Designing a minibinder against ribose 5-phosphate isomerase B

The target is ribose 5-phosphate isomerase B, an enzyme that interconverts ribose 5-phosphate and ribulose 5-phosphate. Its binding site for our 93-residue minibinder spans helices, a strand and nearby loops.

Target sequence: MIAVASDHGGFDLKQEVMAFLEEKGYEYKDFGCYDKKSVDYPDYARTVADKVLSKEAEFGILICGTGIGISIAANRIPGIRAALCSECFSAQATREHNNANILALGGRTVGPEVAKKIVETFLETPFSQDERHQRRIDGIEGKASGQQ

Starting binder: GLIKKLEALMGKPLPEAVKKAAEKLYNEAQAEVERLKKSEEGKKPTGSALRISVDVEDYRVVAQVPRPINAKDIRIALIVKDKKTGKWYAAIN

Backbone model:
Amino acid sequence: MIAVASDHGGFDLKQEVMAFLEEKGYEYKDFGCYDKKSVDYPDYARTVADKVLSKEAEFGILICGTGIGISIAANRIPGIRAALCSECFSAQATREHNNANILALGGRTVGPEVAKKIVETFLETPFSQDERHQRRIDGIEGKASGQQ
Amino acid sequence: GLIKKLEALMGKPLPEAVKKAAEKLYNEAQAEVERLKKSEEGKKPTGSALRISVDVEDYRVVAQVPRPINAKDIRIALIVKDKKTGKWYAAIN
């Protein structure tokens, strides 16, 4: 299952992304927002992050006006690796190298056709399982060989 | 109603066939709201419980039963895409 959410700035693009997920047969759930009234994106970032961390969702998709703010909010949550992507190369690389578990998109900066390609690339690209990349991910997560 | 809110946001009336489709989807959503109010599932914040859509003329009409993250209310959102402009409009009760 893919957890999807946006603030009001990402609402239109979220609708286009959900239609694409339906067309391709991806299972997803919409966690809001549900109209275009101004809302604060950190609550939506938290909700999607919680679904990813609990493994209820395999991936999250978060959308705001530029994608920047909602990606920052998500990345404050331990265990989340949210990647803001504006093209397919970044979507592929972040999956292969960073094992990103949330895709962030800008609803005012990325058109719907480009966004659909980014989403498909992100969802279909496996993590490389490369020890170098895993070591760097462990560093991001603050994992050391010793426990405290 | 929600159709009048959508027409106000759009600045124009919806064609009658589109309004009838929206009323049909809204009624289906109302039935889901009543079902959720009587179940254990309806007592949990789980995101959107129902999302149904139909394409009519130059519009896509969506009815959705969301569970807002910070509210216990079970609500209905009515959403319309104008296919000619690519623009989306939404109203929630």

The target's helical surface presents Phe11, Gln15 and Met18 among the acidic Asp12, Glu16 and Glu22. Its strand carries Lys29 and Asp30, and the loop that follows carries Tyr34, Asp35 and Lys36.

All structures and effects on binding here are computed predictions, not measurements. Each trial mutates the best binder so far, called the current lead, and is compared with it.

1. The Trp88His variant is set against the starting design, and its predicted binding is far worse. In the binder's fourth strand, Trp88 lies against target Asp12, Gln15 and Glu16, with a hydrogen bond to Glu16 and a backbone hydrogen bond to Lys36. The variant cannot be placed reliably on the target, so its contacts are unknown. Histidine can still form hydrogen bonds, but its smaller ring probably covers too little of the helix. Trp88 stays.

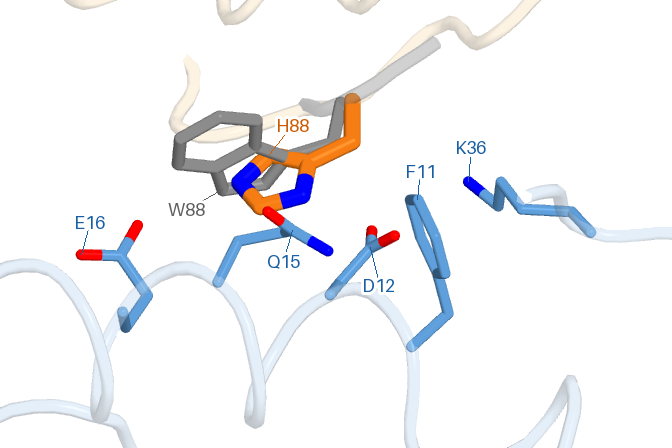
Trp88His laid onto the earlier design's pose, with the old side chain gray, the new one orange, and target Phe11, Asp12, Gln15, Glu16 and Lys36 blue. Each close-up shows one of several predicted models, with close polar atoms joined by dashes; a bond that most other predictions lack is treated as absent in the text.

2. Were the binder to take on Arg51Tyr, Gly86Arg, Trp88Tyr and Ala90Ser, the predicted result would be a large loss of binding. Binder Arg51, in the first strand, forms a salt bridge with target Glu22, hydrogen-bonds to Gln15 and rests on Met18. In the fourth strand, Ala90 sits against target Phe11 and Asp35, while Gly86 has no lasting contact. No trustworthy pose emerges. Losing the salt bridge and shrinking the ring at 88 are plausible causes, though they cannot be separated here. The set is discarded.

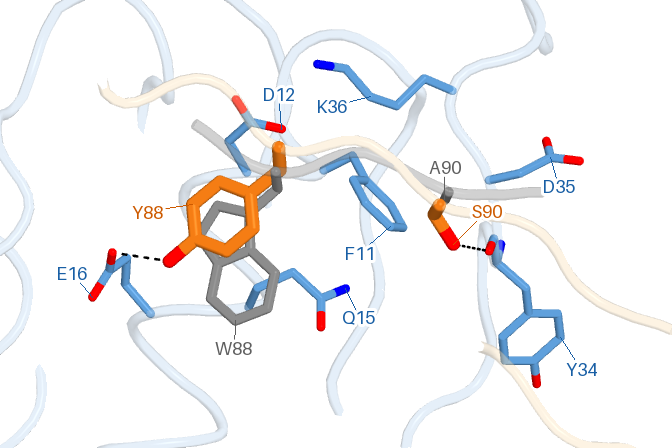
Trp88Tyr and Ala90Ser, with target residues including Phe11, Gln15, Glu16 and Asp35.

3. The predicted effect of Thr46Glu, Ile69Leu and Val80Ile on affinity is beneficial. Binder loop residue Thr46 only grazes target Lys29 and Phe31, whereas Glu46 makes a backbone hydrogen bond to Lys29 and a salt bridge with the target's Lys51. In another loop, Ile69 lies on target Tyr44 and Thr47, and Leu69 shifts to Asp43 and Tyr44. Position 80, in the third strand, has no steady partner either way. The new charge pair is an attractive explanation, but it is not tested alone. All three mutations enter the current lead.

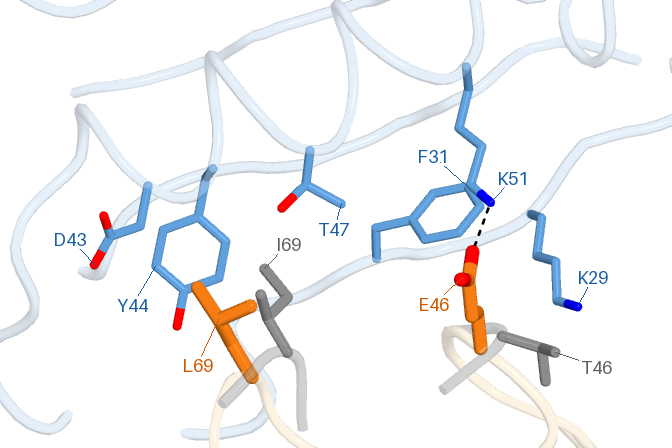
Ile69Leu and Thr46Glu, with target Lys29, Phe31, Asp43, Tyr44, Thr47 and Lys51.

4. Should the binder carry Arg51Tyr, Gln64Glu and Ala90Arg, its affinity is expected to fall sharply. With the variant's placement uncertain, we reason from the old contacts. Tyrosine at 51 has no positive charge for target Glu22. Gln64, in the binder's second strand, hydrogen-bonds to target Asp30, which a glutamate could repel. Arginine at 90 may be too bulky for the space beside target Phe11 and Asp35. None is kept.

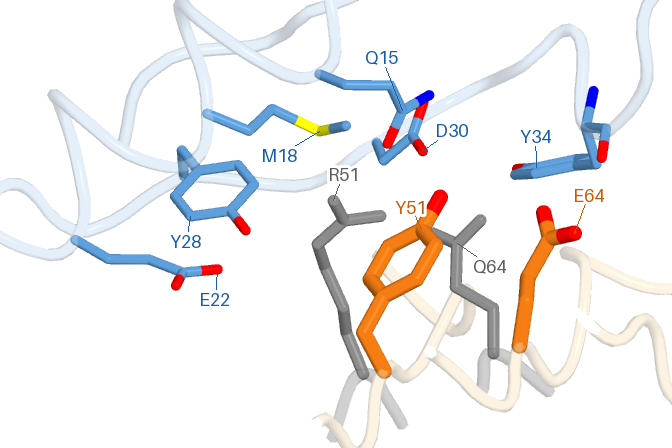
Arg51Tyr and Gln64Glu laid onto the earlier design's pose, with target residues including Gln15, Glu22 and Asp30.

5. Relative to the current lead, Ser48Val, Arg51His and Arg67Phe are predicted to make a much poorer binder. Ser48, in the binder's first strand, pairs backbone to backbone with target Asp30 and has a backbone hydrogen bond to Tyr34, which binder loop residue Arg67 merely brushes. The variant finds no dependable pose. Branched valine might crowd the strand pairing, and histidine, shorter than arginine and mostly neutral, probably serves target Glu22 poorly. The current lead stands.

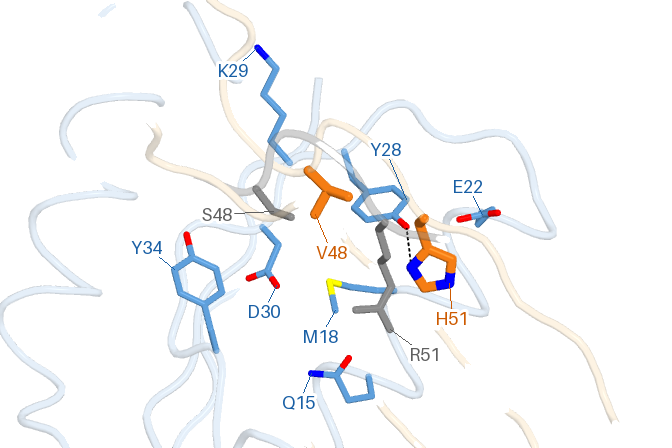
Arg51His and Ser48Val, with target residues including Gln15, Glu22, Asp30 and Tyr34.

6. With Arg51Leu on the binder, predicted affinity is greatly decreased relative to the current lead. Leucine can supply neither the salt bridge to target Glu22 nor the hydrogen bond to Gln15, and the complex is no longer modelled with confidence. Because this mutation comes alone, it shows that position 51 matters in itself. A greasy side chain might suit target Met18, but apparently cannot make up for arginine's polar tip. Arg51 is retained.

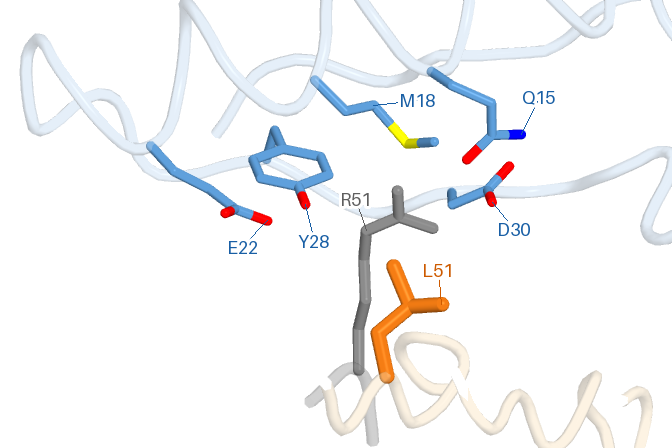
Arg51Leu laid onto the earlier design's pose, with target Gln15, Met18, Glu22, Tyr28 and Asp30.

7. The variant with Arg51Phe, Arg60Phe, Arg67Asn and Ile92Gln is compared with the current lead, and its computed binding is far worse. Binder Arg60, in the second strand, only skims target Ala19, as Arg67 does target Tyr34. Ile92, in the fourth strand, leans on target Asp35. No reliable new contacts can be read. Given trial 6, removing Arg51 could be enough to explain the result, although the other mutations may contribute. All are dropped.

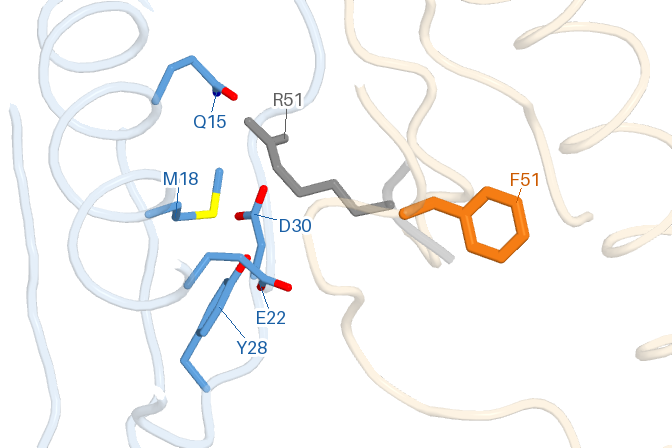
Arg51Phe, with target Gln15, Met18, Glu22, Tyr28 and Asp30.

8. Were the binder to take on Pro66Ile, the result would be a predicted improvement in binding. Both side chains, in the second strand, lie against target Tyr34. The gains appear elsewhere: binder Ser48 now nestles against target Asp30 and adds a hydrogen bond to its backbone, and binder Trp88 reaches target Phe11. Proline lacks a backbone NH and fits poorly in many strands, so replacing it may let the sheet settle more closely on the target. Ile66 joins the current lead.

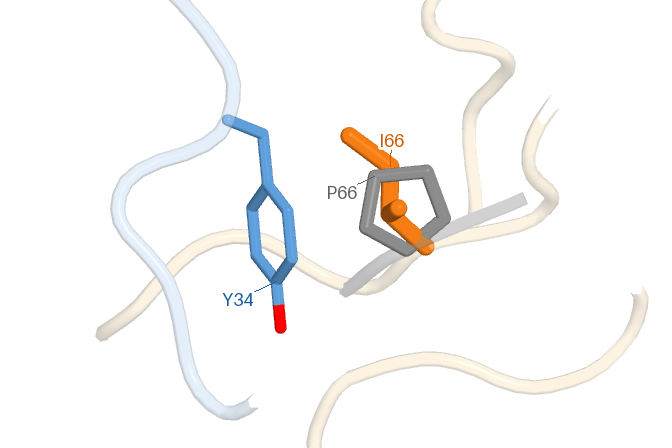
Pro66Ile beside target Tyr34.

9. Little or no effect on affinity is expected from Lys5Glu, Glu34Lys and Leu50Ala. These binder positions lie in the first helix, second helix and first strand, and none holds a steady contact with the target before or after. Binder Ser48 loses its added hydrogen bond to the backbone of target Asp30, which suggests that this bond alone does not account for the previous gain. The mutations are not carried forward.

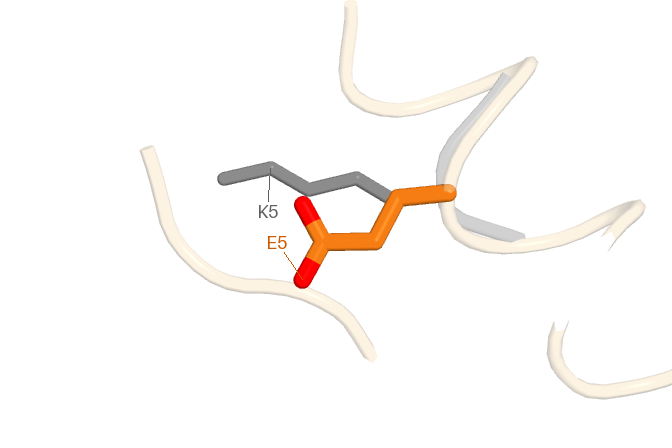
Lys5Glu, with no target residue near enough to be drawn.

10. Should the binder carry Ile66Val, its affinity is predicted to hold roughly steady. Valine still meets target Tyr34, although binder Ile92 loses its own contact with that ring. Valine and isoleucine are both branched, hydrophobic and comfortable in strands, which probably explains the tolerance. The current lead keeps Ile66.

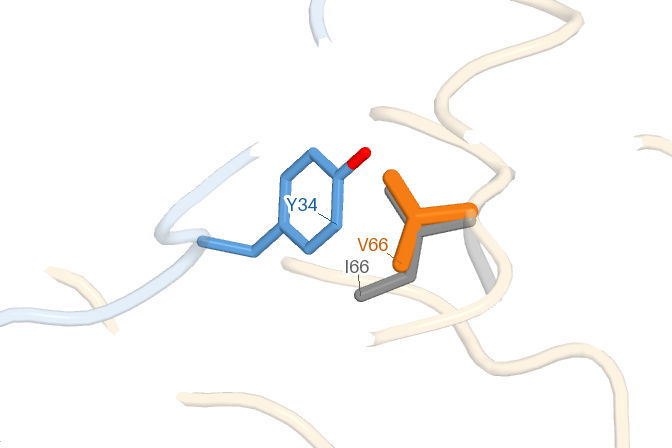
Ile66Val beside target Tyr34.

11. Relative to the current lead, Ser48Lys, Ile66Leu, Ala77Gly and Lys81Thr give a far poorer binder in the prediction. Its position on the target is unresolved. Binder Ser48 fits closely against target Asp30, where a long lysine might disturb the backbone pairing despite its complementary charge. In the third strand, Lys81 forms a salt bridge with target Glu16 that threonine cannot make, while Ala77 hardly reaches target Tyr34, and glycine there could loosen the sheet. Leucine at 66 remains hydrophobic. The blame cannot be apportioned, and the set is rejected.

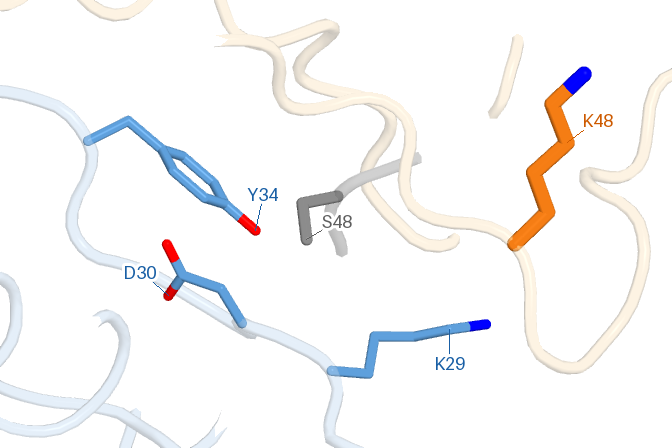
Ser48Lys laid onto the earlier design's pose, with target Lys29, Asp30 and Tyr34.

12. With Ile79Leu on the binder, computed affinity about matches that of the current lead. Ile79, in the third strand, rests on target Phe11. Leucine preserves that hydrophobic contact and also reaches target Gln15, while binder Trp88 stops packing against target Glu16. The gain and the loss may offset each other. Ile79 remains.

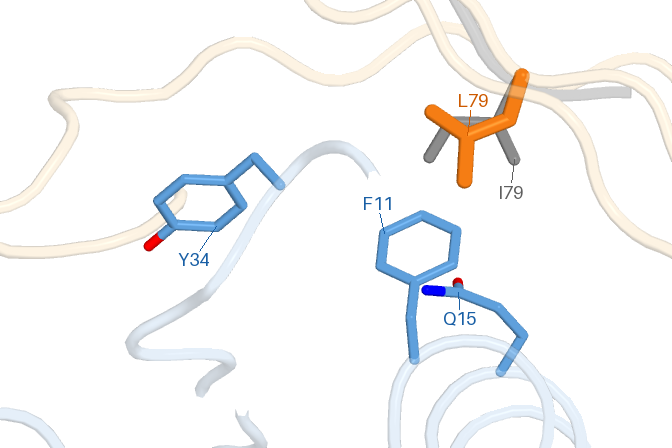
Ile79Leu, with target Phe11, Gln15 and Tyr34.

13. The variant with Arg51Phe, Ile66Ala and Lys81Glu is weighed against the current lead, and its predicted binding is far worse. It removes the positive charges that pair with target Glu22 and Glu16, and puts a negative one where it could repel Glu16. Alanine also offers target Tyr34 less surface than isoleucine does. No convincing complex results, so poor charge matching is a likely reading that remains unproven. The current lead is unchanged.

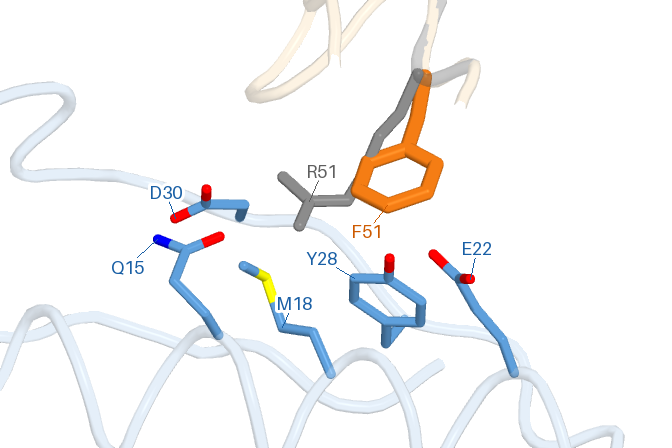
Arg51Phe laid onto the earlier design's pose, with target residues including Gln15, Met18 and Glu22.

14. Were the binder to take on Arg51Pro, Arg67Met and Ala90Glu, a large loss of binding would be expected. Proline gives up arginine's bonds to target Gln15 and Glu22 and may distort the first strand. Glutamate at 90 would bring bulk toward target Phe11 and like charge toward Asp35. Binder Arg67 has only a glancing contact with target Tyr34 to lose. The pose is too uncertain to check these ideas, and nothing is adopted.

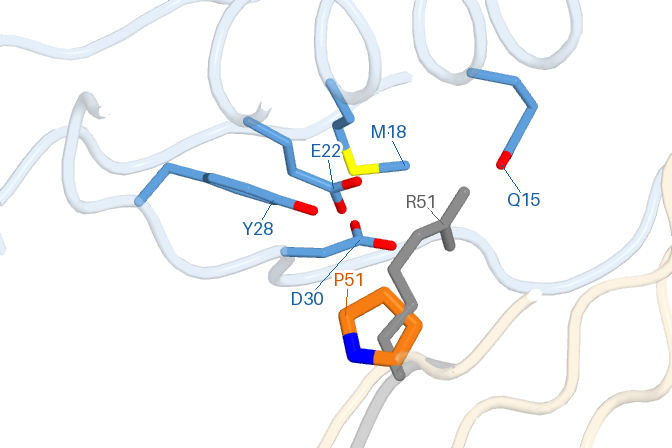
Arg51Pro laid onto the earlier design's pose, with target residues including Gln15, Met18 and Glu22.

15. The modelled effect of Lys5Glu, Lys37Glu, Pro45Leu and Leu69Lys on affinity is beneficial. Binder helix positions 5 and 37 have no steady target contact in either form. In the loops, Leu45 gains a faint touch on target Lys29, while Lys69 gives up leucine's packing on target Asp43 and Tyr44 and only grazes Thr47. Binder Ser48 also loses its backbone hydrogen bond to target Tyr34. These contacts do not explain the improvement. The four mutations pass together into the current lead.

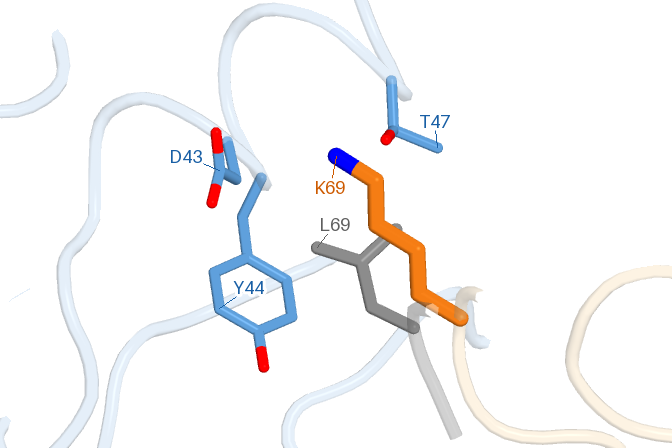
Leu69Lys, with target Asp43, Tyr44 and Thr47.

16. Should the binder carry Ile66Tyr, its predicted affinity stays about level. Tyrosine lies against target Tyr34 as isoleucine does, while binder Pro68 loses its contact with that ring. Position 66 thus seems to accept side chains of quite different sizes, with no clear reward for an aromatic one. Ile66 is kept.

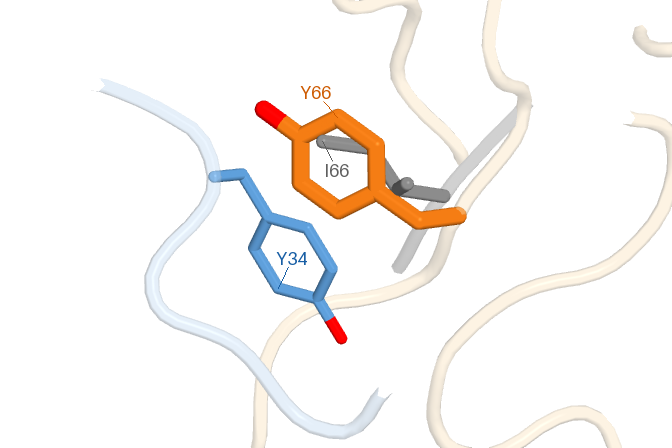
Ile66Tyr beside target Tyr34.

The best design overall comes from trial 15, and it is predicted to bind far better than the start, with a confidently modelled interface. It carries Lys5Glu, Lys37Glu, Pro45Leu, Thr46Glu, Pro66Ile, Ile69Lys (by way of leucine) and Val80Ile.

Final binder: GLIKELEALMGKPLPEAVKKAAEKLYNEAQAEVERLEKSEEGKKLEGSALRISVDVEDYRVVAQVIRPKNAKDIRIALIIKDKKTGKWYAAIN

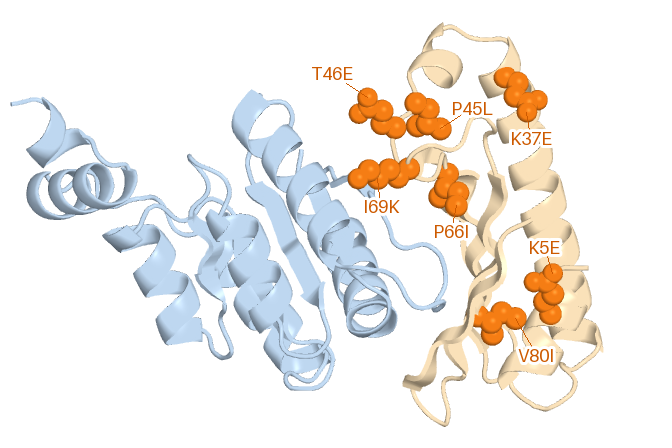
The whole final complex, with the target pale blue, the binder pale orange, and side chains that differ from the start as orange spheres.

What does this target want from a binder? Along its acidic helix, the predictions favor a long, positive side chain and a large aromatic one: binder Arg51 for target Glu22 and Gln15, and binder Trp88 across target Phe11, Asp12, Gln15 and Glu16. Single mutations support both. They also favor isoleucine over proline at binder position 66, against target Tyr34, with valine or tyrosine serving about as well. At binder position 79, either isoleucine or leucine suits target Phe11.

Other preferences rest on contacts and grouped mutations, so they are less certain. The favored design has small Ser48 and neutral Gln64 hydrogen-bonding to target Asp30, Lys81 paired with target Glu16, and Glu46 paired with target Lys51, although the target's like-charged Glu56 is close by. Compact Ala90 and hydrophobic Ile92 on the binder sit against target Asp35. The predictions argue against taking arginine from position 51 or shrinking the ring at 88 and, more tentatively, against bulk at 48 or 90 and acidic side chains at 64, 81 or 90, where the binder faces the target's own carboxylates.